The target, a glyoxalase from Micromonospora: MQSVYPVLRYPDVRAAVDFLCSAFGLTVREVHELPDGTVVHVELAFAGDLVMLGPGPAPRSRPADDDYGVYLAIEDVDAHHERARAAGAEIVRAPFDTDYGSRDYVARDLIGLVWSFGTYRP

The starting binder, a nanobody: EVQLVESGGGVVQPGGSLRLSCAASGFTFSHYKMSWVRQAPGKGPEWVSSITAFTGKTLYADSVKGRFTISRDNSKNTLYLQMNSLRPEDTALYYCARDSDSGSYLGSDYSSQGTLVTVSS

A model of the two together, with the target as the first chain:
Amino acid sequence: MQSVYPVLRYPDVRAAVDFLCSAFGLTVREVHELPDGTVVHVELAFAGDLVMLGPGPAPRSRPADDDYGVYLAIEDVDAHHERARAAGAEIVRAPFDTDYGSRDYVARDLIGLVWSFGTYRP
Amino acid sequence: EVQLVESGGGVVQPGGSLRLSCAASGFTFSHYKMSWVRQAPGKGPEWVSSITAFTGKTLYADSVKGRFTISRDNSKNTLYLQMNSLRPEDTALYYCARDSDSGSYLGSDYSSQGTLVTVSS
Repeated sequence: MQSVYPVLRYPDVRAAVDFLCSAFGLTVREVHELPDGTVVHVELAFAGDLVMLGPGPAPRSRPADDDYGVYLAIEDVDAHHERARAAGAEIVRAPFDTDYGSRDYVARDLIGLVWSFGTYRP
Repeated sequence: EVQLVESGGGVVQPGGSLRLSCAASGFTFSHYKMSWVRQAPGKGPEWVSSITAFTGKTLYADSVKGRFTISRDNSKNTLYLQMNSLRPEDTALYYCARDSDSGSYLGSDYSSQGTLVTVSS
């Protein structure tokens, strides 16, 4: 059972949902819309864990490559990387092997937030 | 219960066209990325095309780019695949699919029978 949830804010939540699902393989679990169609809350699932999205301004400055981010533990890093690249994600670091036995890559989402992917599971 | 029902398949000559439809029910169709997947005789499943939930961005396998067009009508809960310039290698059973938590193009949340497309002279 998950007890810690990333909460991410995007100026255009609808575009963010589409991007994260196509590029990083998340899927919609819940979408909360106002009567006018404005999306105000989204829950995206990955391997049974949730990330929460809501409206909010983009960062005032582009986050550093090594700033805070979301890490997804995945099986096939190379395939995931190719999917993200083909969907338009900015690749910060192409797939590489770490000295602690993980294969990782790092990408930015549609507003420049950093996401990391790897085979290591804490 | 999630249901996806495909239709529009048939037999067509090379160079011909078909339009596939997929009627969706049991979930909020407009919230999900949708895909077409095909399985040729004796082969494994092959992803064909996807369309995003909100912005309608389309993605295609290289083998079908320029010939196939995916679209959706959220008011009718229907996904479409317009297939033009069909080739014998497009012969397959075609399925529509909703995204799954695993990131697979073949989701586990539903079952479908598919619609058969046969391209032969």

The site spanned target helices carrying Asp18, Ser22 and Arg83, strands carrying Thr27, Val28 and Val31, and a loop at Ala47. The nanobody began with its second binding loop, CDR2, around Asp18, while CDR1 and CDR3 covered most of the rest. Numbering runs sequentially along each chain, with no antibody scheme. All structures and changes in binding here were computed, not measured.

## Mutant 1: T55V+Y105N

Computed binding fell sharply with T55V+Y105N. The binder's Thr55 had hydrogen-bonded to target Asp18, and its Tyr105 had rested against target Arg83. The mutant could not be placed reliably. Valine lacks threonine's hydroxyl and asparagine lacks tyrosine's broad ring, so either loss may have mattered.

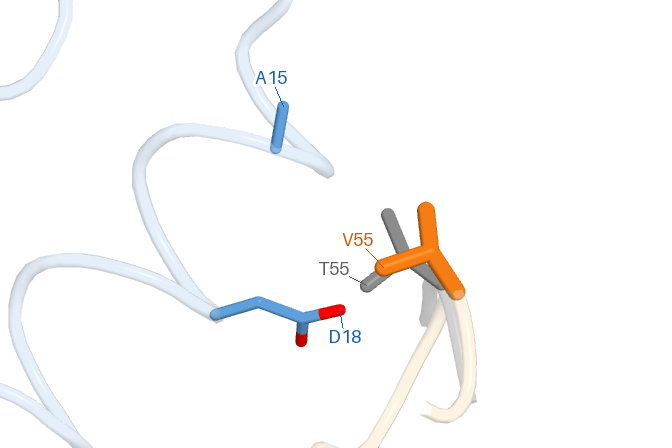
T55V beside target Ala15 and Asp18, with the old side chain gray, the new one orange and target residues blue. Throughout, dashed lines are the polar contacts of just the one model drawn; the text follows the consensus of the predictions, so the two can differ.

## Mutant 2: Y32W+D101I

Y32W+D101I lowered computed binding and left the pose uncertain. Tyr32 in CDR1 had touched target Val28, while Asp101 in CDR3 shared a backbone hydrogen bond with target Ala47. Tryptophan may have been too bulky, or branched isoleucine may have disturbed that backbone pairing.

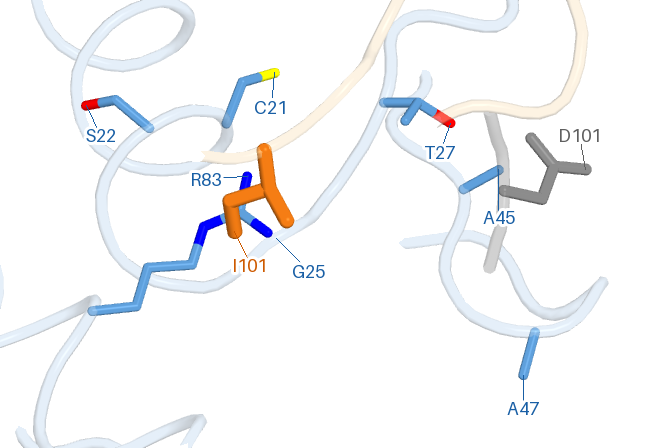
D101I overlaid on the earlier pose, near target Ala45 and Ala47.

## Mutant 3: T55H+D99Y

With T55H+D99Y, computed binding went down. The swaps replaced the binder's Thr55, a partner of target Asp18, and its Asp99, which lay against target Thr27. No dependable pose emerged, but both put rings where compact polar groups had fitted, suggesting crowding.

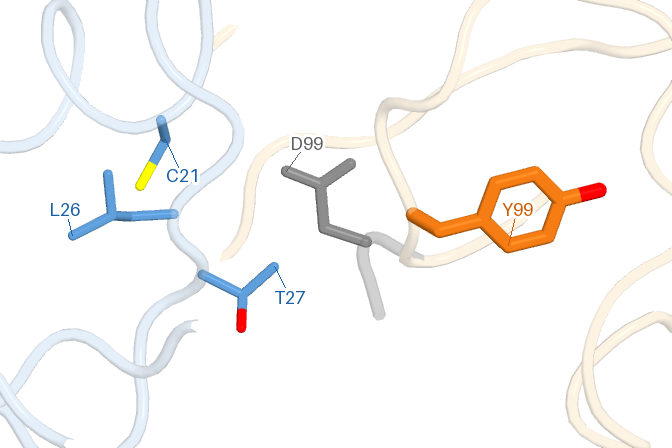
D99Y overlaid on the earlier pose, near target Cys21, Leu26 and Thr27.

## Mutant 4: F54Y+D101E

F54Y+D101E left computed binding about level, so the starting design remained the current lead. Like the original phenylalanine, binder Tyr54 lay against target Arg14, Val17 and Asp18, though it lost Val31. The longer binder Glu101 traded the backbone bond to target Ala47 for contact with Ala45 and a salt bridge to Arg29. Gains and losses may have cancelled.

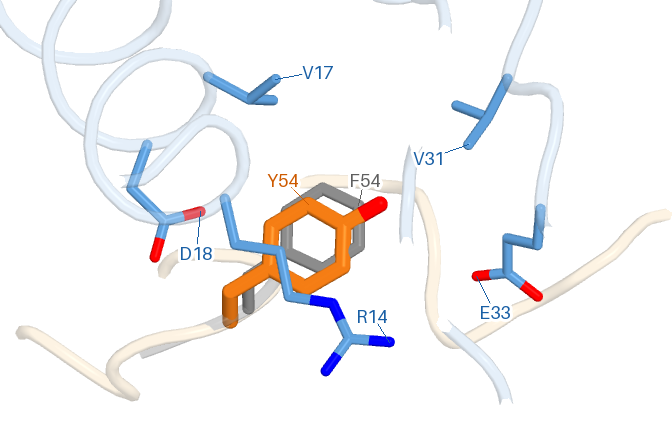
F54Y among target Arg14, Val17, Asp18 and Val31.

## Mutant 5: F54L+D101T

F54L+D101T sent computed binding far down, with no trustworthy pose. These binder positions had just tolerated another ring and another acid. Leucine may have covered the target's Arg14 and Val17 less well than a ring, or threonine may have unsettled the loop beside target Ala47.

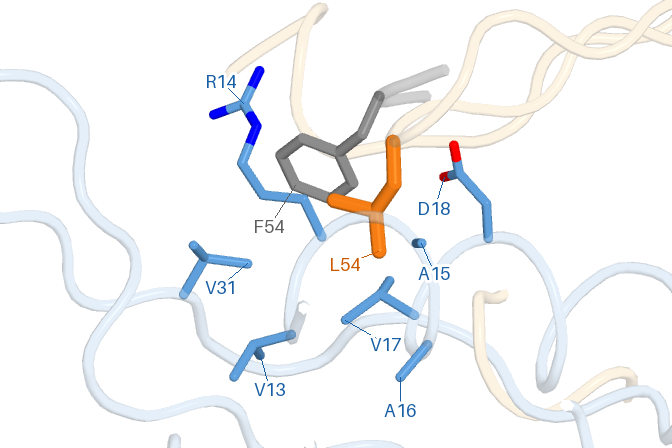
F54L overlaid on the earlier pose, near target Arg14, Val17 and Asp18.

## Mutant 6: H31F+T52A

Computed binding dropped steeply with H31F+T52A. Binder His31 had touched target Val31, and binder Thr52 had hydrogen-bonded to target Asp18. Alanine has no hydroxyl to offer that carboxylate, a plausible cost, though the paired swaps and an unresolved pose left the cause open.

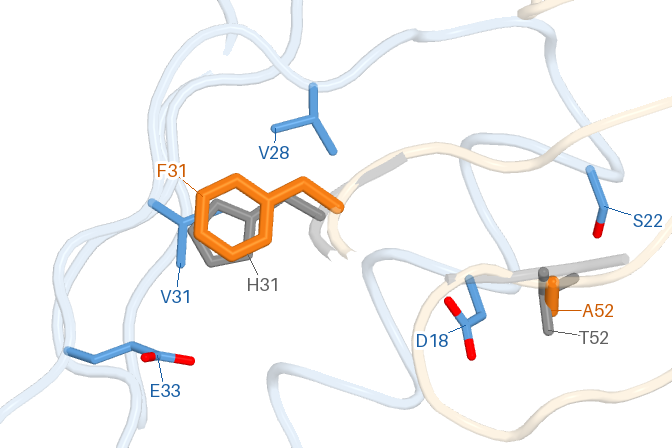
H31F+T52A with target Asp18, Ser22, Val31 and Glu33.

## Mutant 7: Y32F+S104D

Y32F+S104D raised computed binding and became the current lead. Binder Phe32 kept the contact with target Val28, and binder position 104 had no consistent partner before or after. Shedding a hydroxyl may have suited the nonpolar valine, but the contacts did not explain the gain.

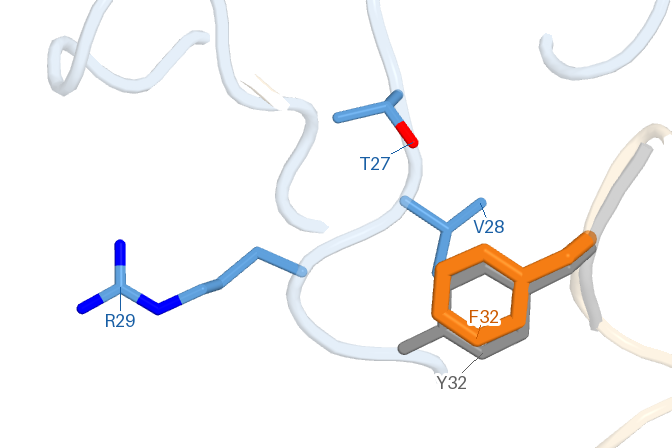
Y32F beside target Thr27, Val28 and Arg29.

## Mutant 8: H31R+F32Y

H31R+F32Y brought computed binding far below the current lead's. The binder's His31 and Phe32 had met target Val31 and Val28, and the mutant's placement was unclear. A charged arginine and a restored hydroxyl may have matched these greasy side chains poorly.

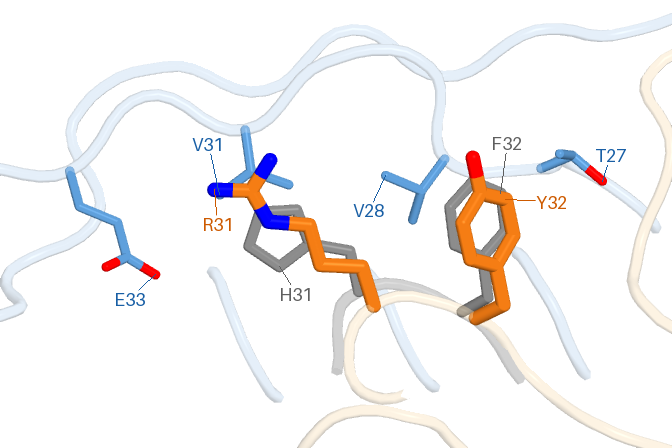
H31R+F32Y facing target Val28, Val31 and Glu33.

## Mutant 9: T55R+G103A

With T55R+G103A, computed binding plunged and no clear pose remained. Binder Gly103 had only grazed target Phe46 and Ala47. Arginine might seem a natural partner for target Asp18, but every mutant replacing binder Thr55 had now lost ground, hinting that a short hydroxyl fitted better than an opposite charge.

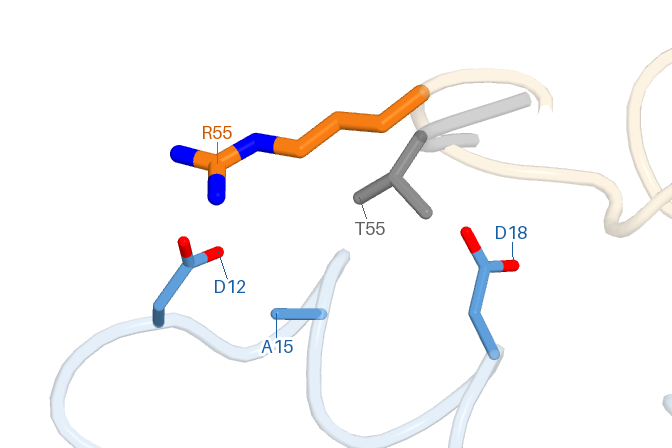
T55R overlaid on the earlier pose, near target Asp12, Ala15 and Asp18.

## Mutant 10: D101L+G103F

D101L+G103F cut computed binding heavily, and the nanobody shifted. Its Asp101 had touched target Ala45 and bonded to Ala47, whereas leucine merely brushed target Ser22 and Arg83. Binder Phe103 leaned on that arginine, while binder Lys33 lost Ser22. The added hydrophobic bulk apparently could not replace the original fit.

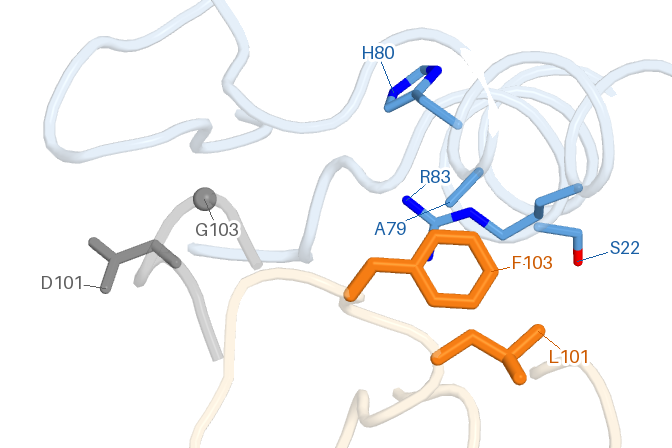
D101L+G103F near target Ser22 and Arg83, with the old binder overlaid on the new pose.

## Mutant 11: F54R+L59D

Computed binding went far down with F54R+L59D, and the model settled on no firm pose. Binder Leu59 had only skimmed target Ser22 and Ala86, but binder Phe54 had covered Arg14 and Val17 on the target helix. Arginine there would remove the ring and could bring like charges together.

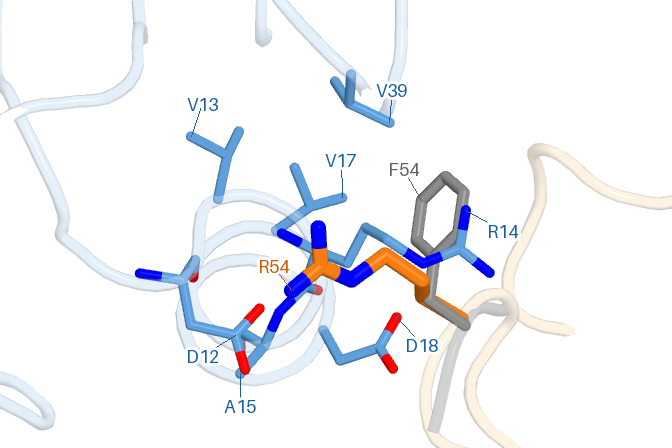
F54R overlaid on the earlier pose, near target Arg14, Val17 and Asp18.

## Mutant 12: H31Y+F32Y

H31Y+F32Y reduced computed binding. Binder Tyr31 still touched target Val31, but its neighbour Tyr32 no longer held target Val28. The binder's Asp101 also lost target Ala45 and Ala47, suggesting that changes in CDR1 could alter how CDR3 sat.

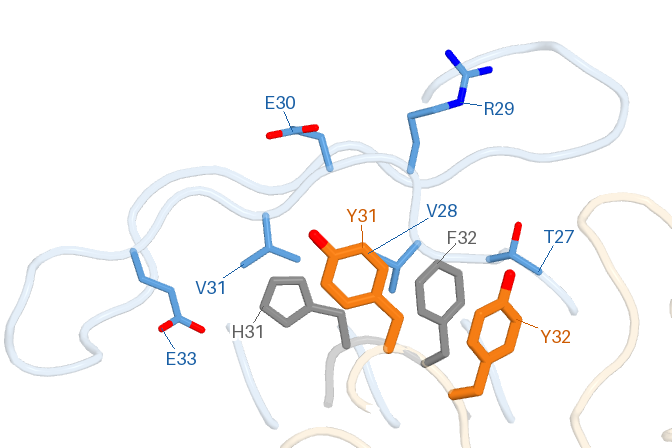
H31Y+F32Y beside target Val28, Val31 and Glu33.

## Mutant 13: H31W+F54L

H31W+F54L produced a large fall in computed binding, without a credible pose. The binder's His31 and Phe54 had both touched target Val31. Tryptophan may have crowded that spot, and another steep drop involving leucine hinted that position 54 needed its ring.

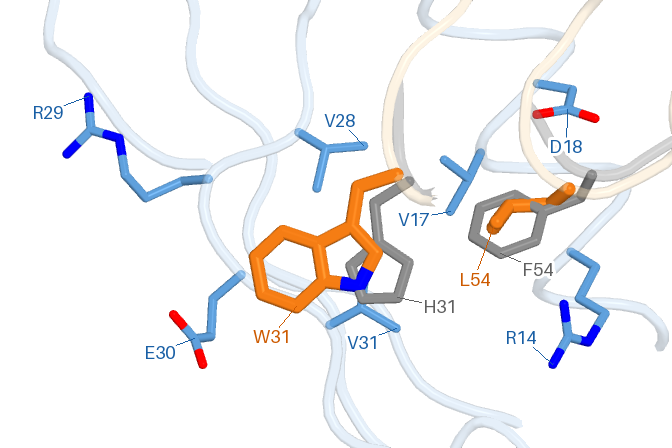
H31W+F54L with target Arg14, Val17, Asp18 and Val31.

## Mutant 14: H31Y+K33L

Computed binding rose sharply with H31Y+K33L, and both swaps joined Y32F+S104D in the current lead. Binder Tyr31 kept target Val31 and reached Glu33 with a hydrogen bond. Binder Leu33 touched target Cys21 and Ser22 as lysine had, but without the positive charge that sat near target Arg83 in the starting design.

Elsewhere, binder Asp101 gained contacts with target Phe46 and Ala47, while binder Phe54 lost target Val31. Tyr31 had made no such hydrogen bond in mutant 12, so its value probably depended on its neighbours.

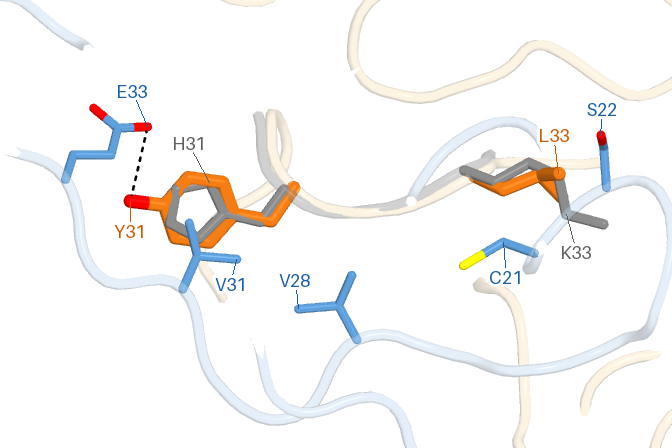
H31Y+K33L with target Cys21, Ser22, Val31 and Glu33.

## Mutant 15: L59W+Y105E

L59W+Y105E took computed binding down from the new lead's level. Binder Trp59 touched target Ser22 instead of Ala87, and binder Glu105 lost the tyrosine's contact with target Arg83. CDR3 also lost hydrogen bonds to target Gly48 and Arg83. An opposite charge was seemingly no substitute for a ring against this arginine.

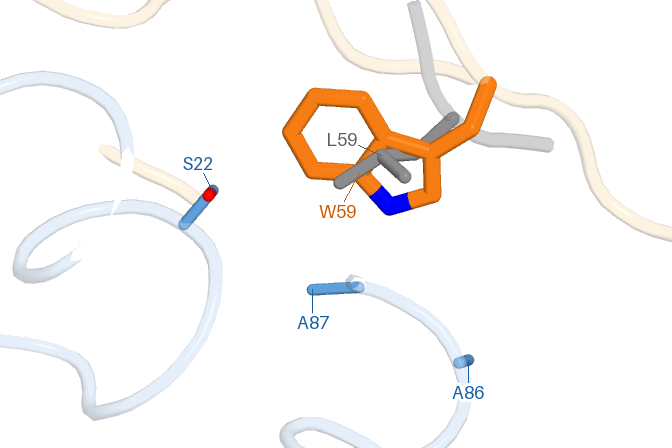
L59W near target Ser22, Ala86 and Ala87.

## Mutant 16: F32N+K57Q

Computed binding declined with F32N+K57Q. The binder's small, polar Asn32 scarcely reached target Val28, and its Gln57 lost lysine's hydrogen bond to the target's Ala87 backbone. CDR3 bonds to target Thr27 and Ala47 went too. Both replacements may have been too short.

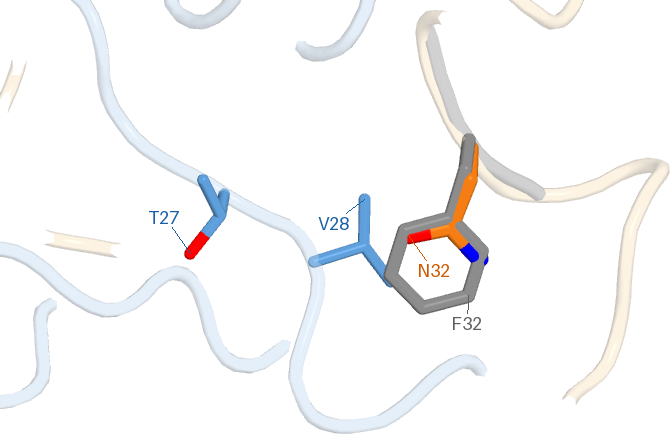
F32N beside target Thr27 and Val28.

## Mutant 17: F54R+K57E

F54R+K57E drove computed binding steeply down and left the pose in doubt. Arginine again replaced the binder's ring beside target Arg14. Glutamate, unlike binder Lys57, has no side-chain donor for the backbone of target Ala87, so both contacts may have suffered.

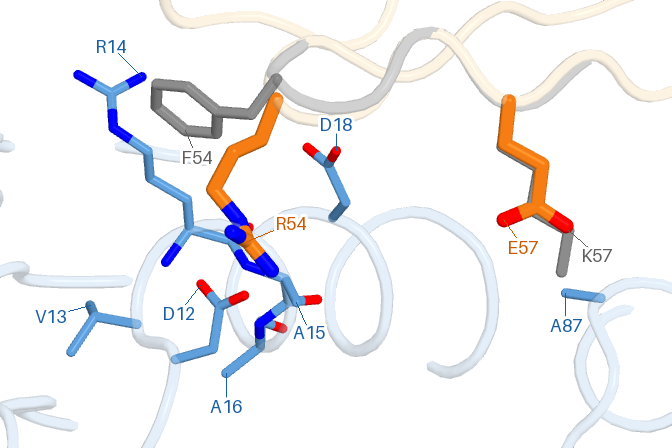
F54R+K57E overlaid on the earlier pose, near target Arg14, Asp18 and Ala87.

## Mutant 18: A53H+G103W

With A53H+G103W, computed binding fell a long way. The binder's Ala53 and Gly103 had made backbone hydrogen bonds to target Asp18 and Arg83, respectively. The mutant had no convincing placement, perhaps because large rings blocked the close approach those bonds require.

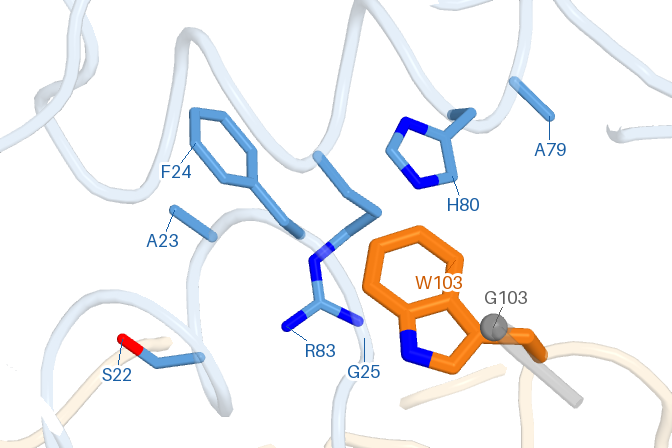
G103W near target Ser22, His80 and Arg83.

## What the predictions favor

The best design was mutant 14, carrying H31Y+Y32F+K33L+S104D, with a confidently modelled interface and computed binding far above the start.

Its sequence: EVQLVESGGGVVQPGGSLRLSCAASGFTFSYFLMSWVRQAPGKGPEWVSSITAFTGKTLYADSVKGRFTISRDNSKNTLYLQMNSLRPEDTALYYCARDSDSGDYLGSDYSSQGTLVTVSS

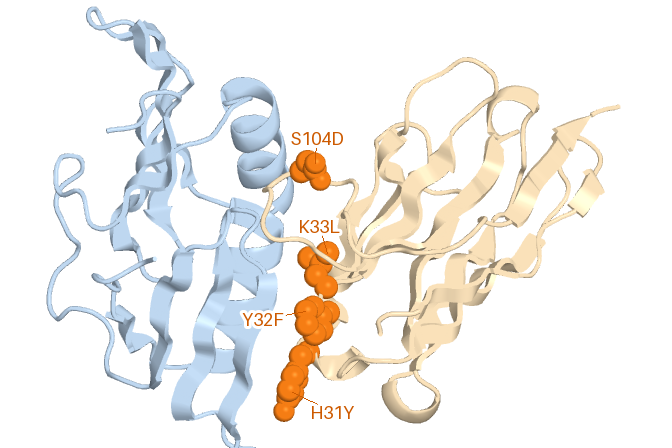
The final complex, with the target pale blue, the binder pale orange and changed side chains as orange spheres.

The predictions favor a binder that surrounds target Asp18 with small hydrogen-bonding residues, Thr52, Ala53 and Thr55, and lays an aromatic residue 54 against the same helix. In CDR1, they favor Tyr31 reaching target Glu33, Phe32 on target Val28 and uncharged Leu33 by target Cys21 and Ser22. The binder's Lys57 and Leu59 suit target Ala87, its Asp101 suits the target's Ala47 loop, and its Asp99, Gly103 and Tyr105 meet target Arg83 with an acid, a backbone bond and a ring.

Since swaps came in pairs, individual preferences remain inferences. Still, the predictions argue against removing the binder's hydroxyls at 52 and 55, putting leucine or arginine at 54, making 101 hydrophobic, or adding bulk at 53 and 103.